# A helical minibinder against 3-hydroxyacyl-CoA dehydrogenase

The starting design is a 68-residue, three-helix minibinder that lies against an arginine-rich face of 3-hydroxyacyl-CoA dehydrogenase from Actinomycetota. All structures and outcomes here are computed predictions, with no binding measurements behind them.

Target sequence, possibly one domain of the enzyme: MRKPDLQIDSSIHSRGYENQRHLDFGPELPRTEPLRRPQVFIAAIATAVNEVISGVRSVDQLHGVLDEHVYESLKRRAISRAQYRLANNKRPQVQPTDVVRVRFQYPAEGVIESVVVLSTGRRSKAVAIRLEGVHNVWRATNIGFI

Starting binder: MFEYLEDALEKLKKYPSSVRKKLLKKIPKIFKFQEKIYKKNKGKFTFSEFDLNLYDHIIDEVDDIDNQ

A model of the two together, with the target as the first chain:
Amino acid sequence: MRKPDLQIDSSIHSRGYENQRHLDFGPELPRTEPLRRPQVFIAAIATAVNEVISGVRSVDQLHGVLDEHVYESLKRRAISRAQYRLANNKRPQVQPTDVVRVRFQYPAEGVIESVVVLSTGRRSKAVAIRLEGVHNVWRATNIGFI
Amino acid sequence: MFEYLEDALEKLKKYPSSVRKKLLKKIPKIFKFQEKIYKKNKGKFTFSEFDLNLYDHIIDEVDDIDNQ
């Protein structure tokens, strides 16, 4: 006679907590850990967004750091520019940028508002980025004017 | 109403008159191009996005001039 081997472990959610197995009684976790280097993260997003708009980076590479609304808007913008270039026999213009300035502040817990200045040598571009930390993920929830 | 387009036009003032006039002559074609895209995508673009796309296309033309 053979005994089924069917016992499945109960799910335990205990990361970062003592032996509290009932989440109802555990300390409330922070919504998202603070960024270690906010200026680096902010500068990387601004640079990558500019590269997407310039046609040299796939918007899909940013999906994990952009809120869905921002991602879709950026995708539409990149497609529109690509269509214009194709229709007018233009190629994407690769203009390396330097990050000239990063400024940011915390208007509320889990919120960063920032401005990045990028330079191509001929022109400067200001990129405003709002970041929100939700469920241990920092995402851009608004990106303004490039 | 056209905040992005107006900003682009203001930035063109930095260029010599002959260059600026050349860029301004392209604006009706840019507008017509983007208008077709906007109509084709019924309601998927906001007016602000339409305006921003006009800005972007003007910048593409400026980039061509800057790279000459």

The binder's third helix supplies most of the contact, pairing acidic side chains with the target's R76, R77, R81, R85, K90, R122 and R123. From the second helix, I30 and F33 rest against target Y84.

## The acidic face of helix 3

Binder D60 forms salt bridges with target R81 and R85, D64 pairs with target K90, and D7 has no lasting contact. What does D7W+D60S+D64W do?

The modelled interface deteriorates sharply, and the binder cannot be placed reliably. Removing acids from a basic surface is a likely cause, though the substitutions are not tested separately.

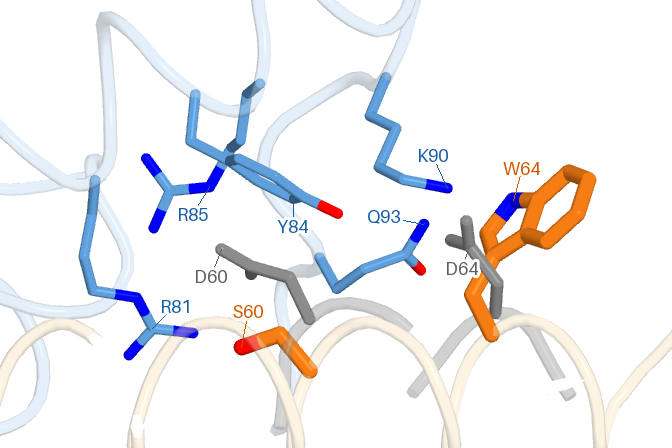
D60S+D64W overlaid on the earlier pose near target R81, Y84, R85 and K90, with old side chains gray, new ones orange and target residues blue. Each close-up shows one of several predicted models, with close polar atoms joined by dashes; the description keeps to bonds found in a majority of the models.

Binder I30 leans on target Y84, loop residue F45 on target R76, and E61 hydrogen-bonds to target Y84 while pairing with K90. How does I30Y+F45D+E61K fare?

A large deterioration follows, leaving no dependable pose. The lysine at 61 may repel target K90, and the tyrosine may crowd Y84.

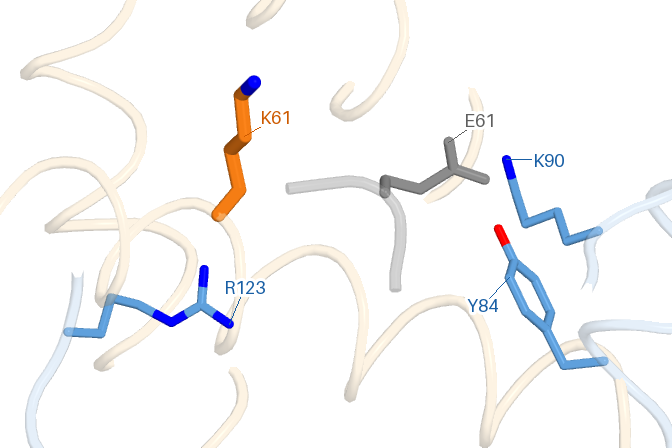
E61K overlaid on the earlier pose, beside target Y84, K90 and R123.

V62, in the binder's third helix, only grazes target R123. What comes of V62I?

The modelled interface improves, making this the running best. I62 still only grazes R123, and binder E61 stops packing against target Y84, so the contacts do not explain the gain.

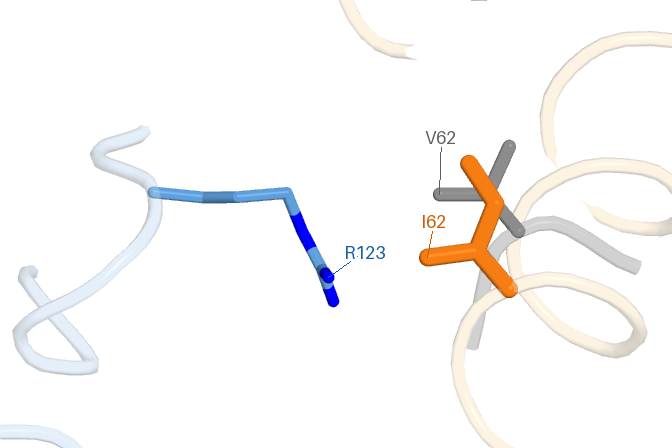
V62I beside target R123.

Binder H57 lies against target Y84, D60 pairs with target R81 and R85, and N67 hydrogen-bonds to target Q93. What follows from H57Y+D60G+N67E?

The modelled interface deteriorates greatly, with no trustworthy placement. Glycine removes a charge and tends to destabilize helices, which makes it a plausible contributor.

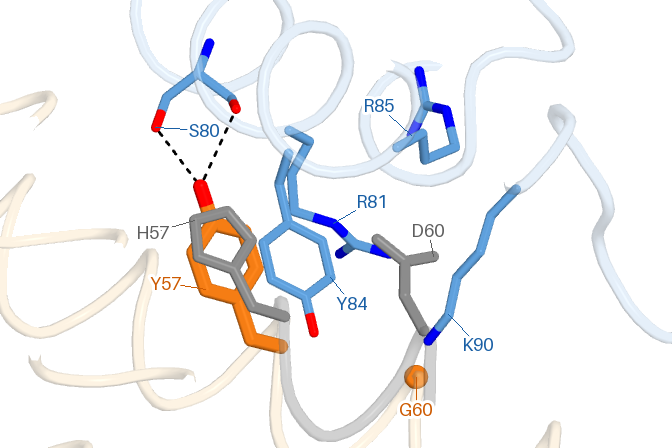
H57Y+D60G among target S80, R81, Y84, R85 and K90.

Y4, in the binder's first helix, brushes target F145, while D60 touches target Y84 alongside its salt bridges. What is the effect of Y4L+D60E?

This step improves the modelled interface, and both substitutions carry forward. L4 settles against F145, and E60 keeps the bridges while adding packing against target R85. Binder K14 and I62 now meet target R123. Leucine's hydrophobic fit or glutamate's longer reach could be responsible.

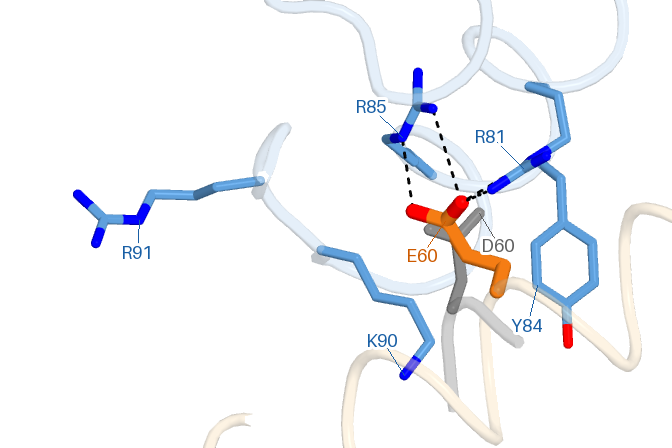
D60E with target R81, Y84, R85, K90 and R91.

Near the binder's C-terminus, N67 hydrogen-bonds to target Q93 and Q95. What happens with N67D?

The modelled interface deteriorates markedly. D67 hardly reaches Q93, and binder D63 loses a salt bridge to target K125. Aspartate lacks asparagine's hydrogen-bond donor, which probably matters in this arrangement.

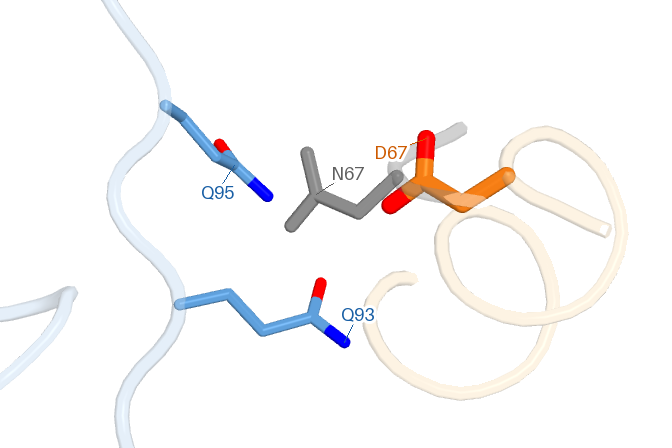
N67D beside target Q93 and Q95.

## Along the target helix from R76 to A87

Binder L4 contacts target F145, L52 rests on target R77, and I59 skims target R81, R123 and I146. How does L4R+L52F+I59L compare with the running best?

The deterioration is severe, and no credible pose emerges. An arginine near this basic surface, or a bulky ring against R77, may be hard to accommodate.

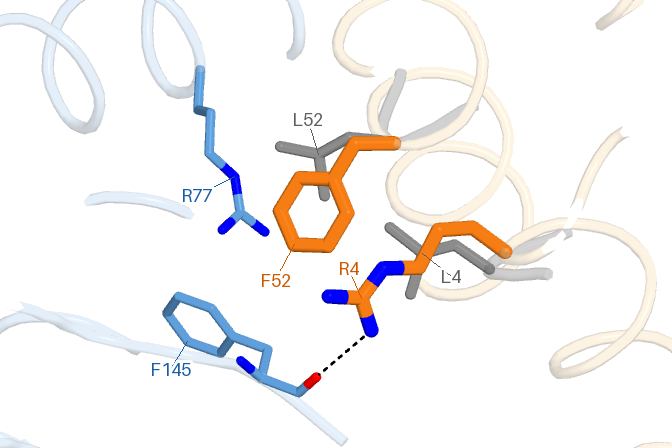
L4R+L52F with target R77 and F145.

The ring of binder H57 sits against target Y84. What does H57L do?

It makes the modelled interface deteriorate substantially. L57 still touches Y84, but farther along, binder N67 loses its hydrogen bond to target Q93. A flat ring may seat the helix better than a branched side chain does.

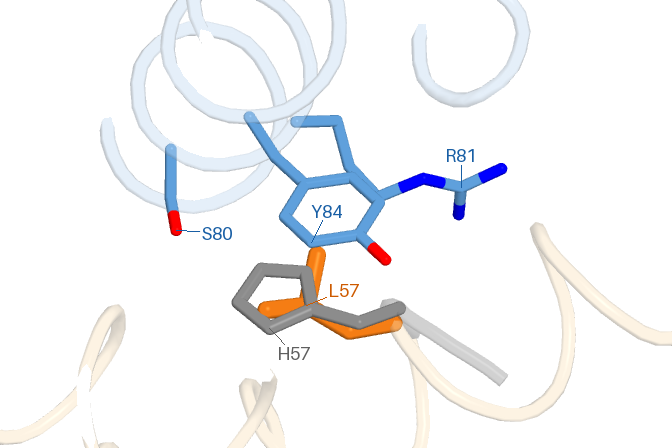
H57L near target S80, R81 and Y84.

With H57 still against target Y84, binder I37 and F45 make only glancing contact with target Q83 and R76, respectively. What about I37S+F45E+H57F?

The modelled interface improves, and the variant becomes the running best. F57 keeps the Y84 contact, S37 and E45 have no persistent partners, and binder D66 gains a backbone hydrogen bond with target R122. The phenyl ring may suit Y84, although the added negative charge could also help.

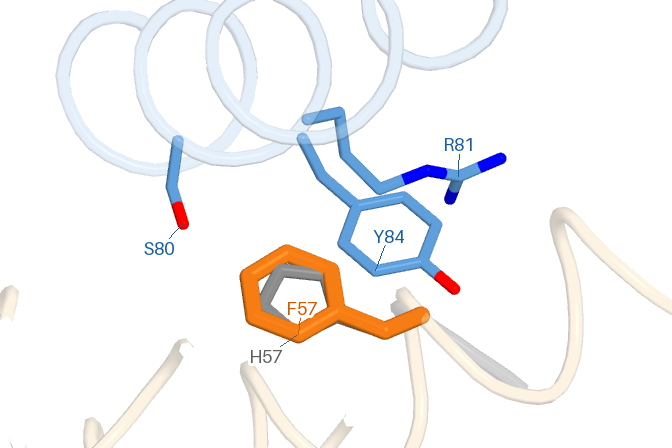
H57F near target S80, R81 and Y84.

Binder loop residue Y15 lightly touches target R123, while I30 and E61 contact target Y84, with E61 also bridging to target K90. Where does Y15H+I30E+E61M lead?

The modelled interface deteriorates heavily, leaving the binder's position uncertain. Likely reasons are a charge placed in a hydrophobic contact and methionine's inability to replace glutamate's polar interactions.

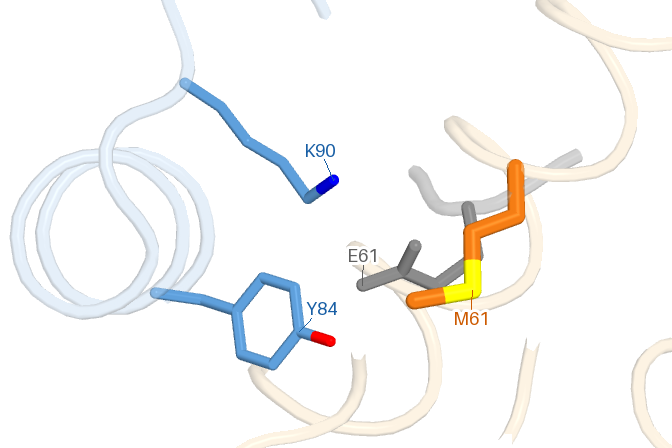
E61M overlaid on the earlier pose, beside target Y84 and K90.

In the running best, L4 no longer holds a steady contact, E60 pairs with target R81 and R85, and N67 hydrogen-bonds to target Q93. What results from L4Y+E60D+N67D?

Here the modelled interface improves, and all three substitutions are kept. The restored Y4 lies against target F145 and hydrogen-bonds to its backbone, while D60 retains the salt bridges. D67 bonds to Q93 and pairs with target R122. Since N67D alone is harmful in an earlier background, its effect seems to depend on the surrounding sequence.

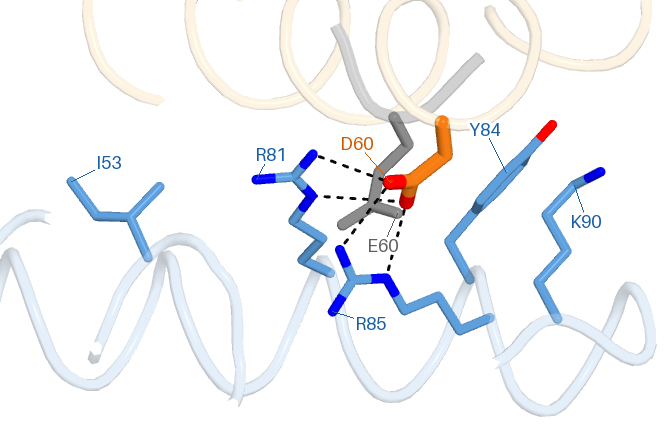
E60D among target I53, R81, Y84, R85 and K90.

Binder F57 now spans target S80, R81 and Y84. How does F57A fare?

The modelled interface deteriorates steeply. A57 reaches only Y84, and binder D60 loses its bridge to target R85. The large ring probably fills space along the target helix and steadies neighbouring contacts.

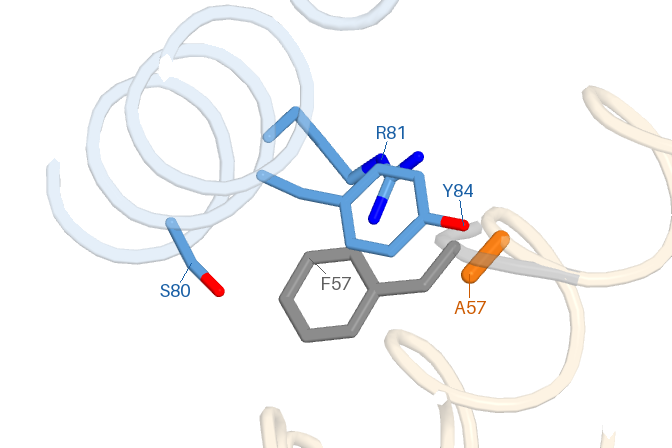
F57A with target S80, R81 and Y84.

Binder N53 sits at the fringe of target R77 and S80, F57 covers target S80, R81 and Y84, and D60 bridges target R81 and R85. What does N53S+F57L+D60N bring?

It brings a major deterioration, without a reliable pose. Losing the ring and the charge together would fit earlier steps, but their shares cannot be separated.

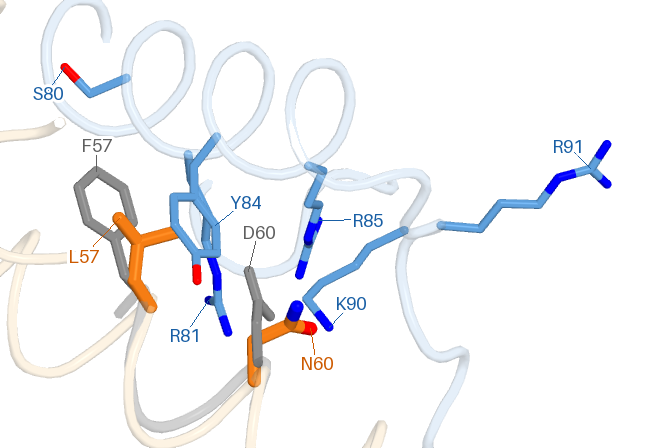
F57L+D60N overlaid on the earlier pose, near target S80, R81, Y84 and R85.

## From the target helix to the R122–R123 loop

Binder D60 pairs with target R81 and R85, and D63 with target R122 and R123. What is the effect of D60Y+D63E?

The modelled interface deteriorates strongly, and the binder shifts. Y60 lies against target R81, R85 and K90 and hydrogen-bonds to the backbone of R91, while E63 merely rests on R123. These contacts apparently cannot make up for the lost salt bridges.

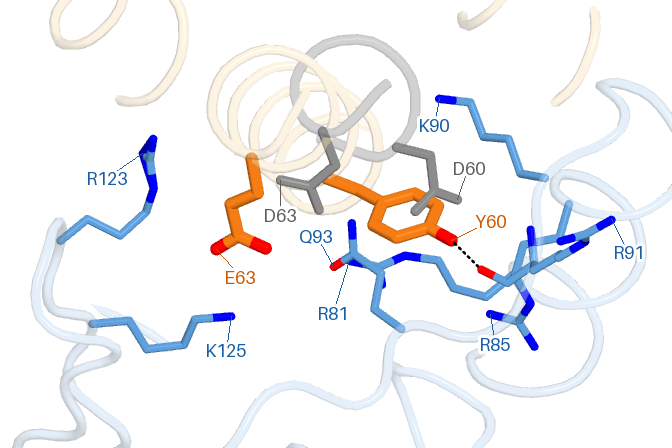
D60Y+D63E with target R81, R85, K90, R91 and R123.

Binder F33 nestles among target Q83, Y84 and A87, D60 holds target R81 and R85, and D67 engages target Q93 and R122. What happens with F33I+D60E+D67N?

A large deterioration leaves the pose unresolved. E60 and N67 both appear in earlier running bests, so suspicion falls on losing the F33 ring, though this step does not isolate it.

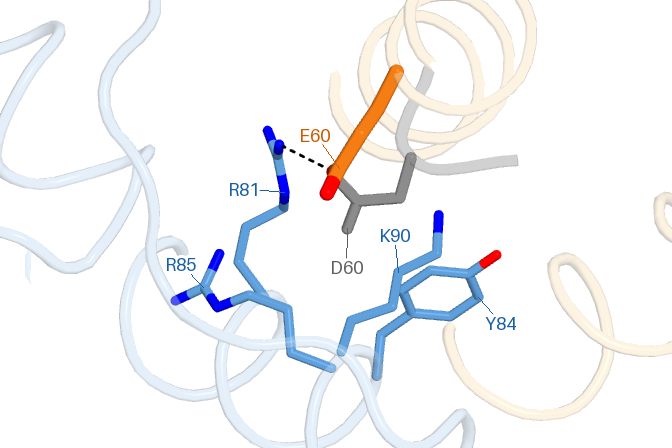
D60E beside target R81, Y84, R85 and K90.

Binder K11 and I59 both press against target R123, and loop residue K44 just reaches target R76. How does K11M+K44A+I59A turn out?

The modelled interface deteriorates considerably. M11 and A44 make no lasting contact, A59 only brushes target R81, and binder D63 loses its bridge to target R122. Packing around R123 may help hold that loop near the binder's acids.

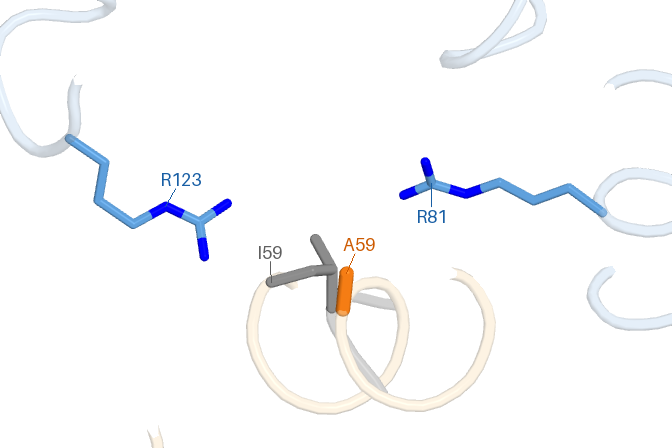
I59A with target R81 and R123.

Binder F33 contacts target Q83, Y84 and A87, whereas D66 lies at the edge of target R122 and R123. What comes of F33N+D66Y?

The modelled interface deteriorates sharply, with no convincing placement. A small polar side chain probably cannot cover the patch under F33, and removing an acid near the arginines may add to the cost.

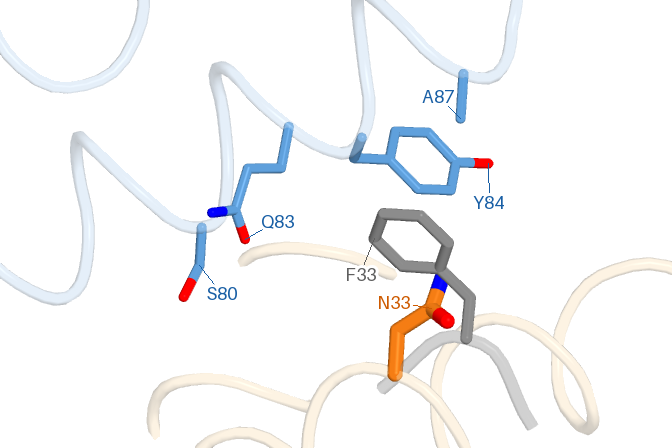
F33N near target S80, Q83, Y84 and A87.

## The whole interface

The best design overall carries I37S+F45E+H57F+V62I+N67D relative to the start, and its modelled interface is greatly improved and confidently predicted.

Its sequence: MFEYLEDALEKLKKYPSSVRKKLLKKIPKIFKFQEKSYKKNKGKETFSEFDLNLYDFIIDEIDDIDDQ

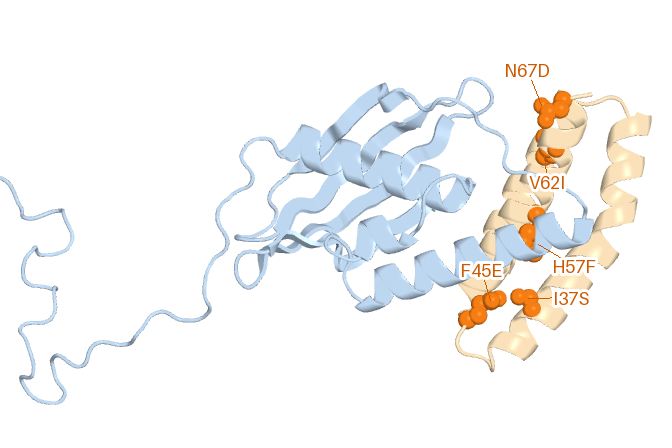
The final complex, with the target pale blue, the binder pale orange and side chains that differ from the start as orange spheres.

The predictions favor an acidic third helix that tracks the target's basic residues. In binder-to-target order, E49 pairs with R76, D56 with R77, D60 with R81 and R85, E61 and D64 with K90, and D63 with R122 and R123. Depending on the surrounding sequence, binder position 60 takes aspartate or glutamate, and position 67 asparagine or aspartate.

They also favor hydrophobic cover for target Y84, supplied by binder I30 and aromatic rings at 33 and 57. On the flanks, binder Y4 and L52 meet target F145, while K11 and I59 support target R123.

The clearest changes to avoid are leucine or alanine at binder position 57, each harmful alone in the models. Combined substitutions also argue, less directly, against removing the acids at 60, 61 or 64, putting a charge at 30, losing the ring at 33, or stripping away the packing around target R123.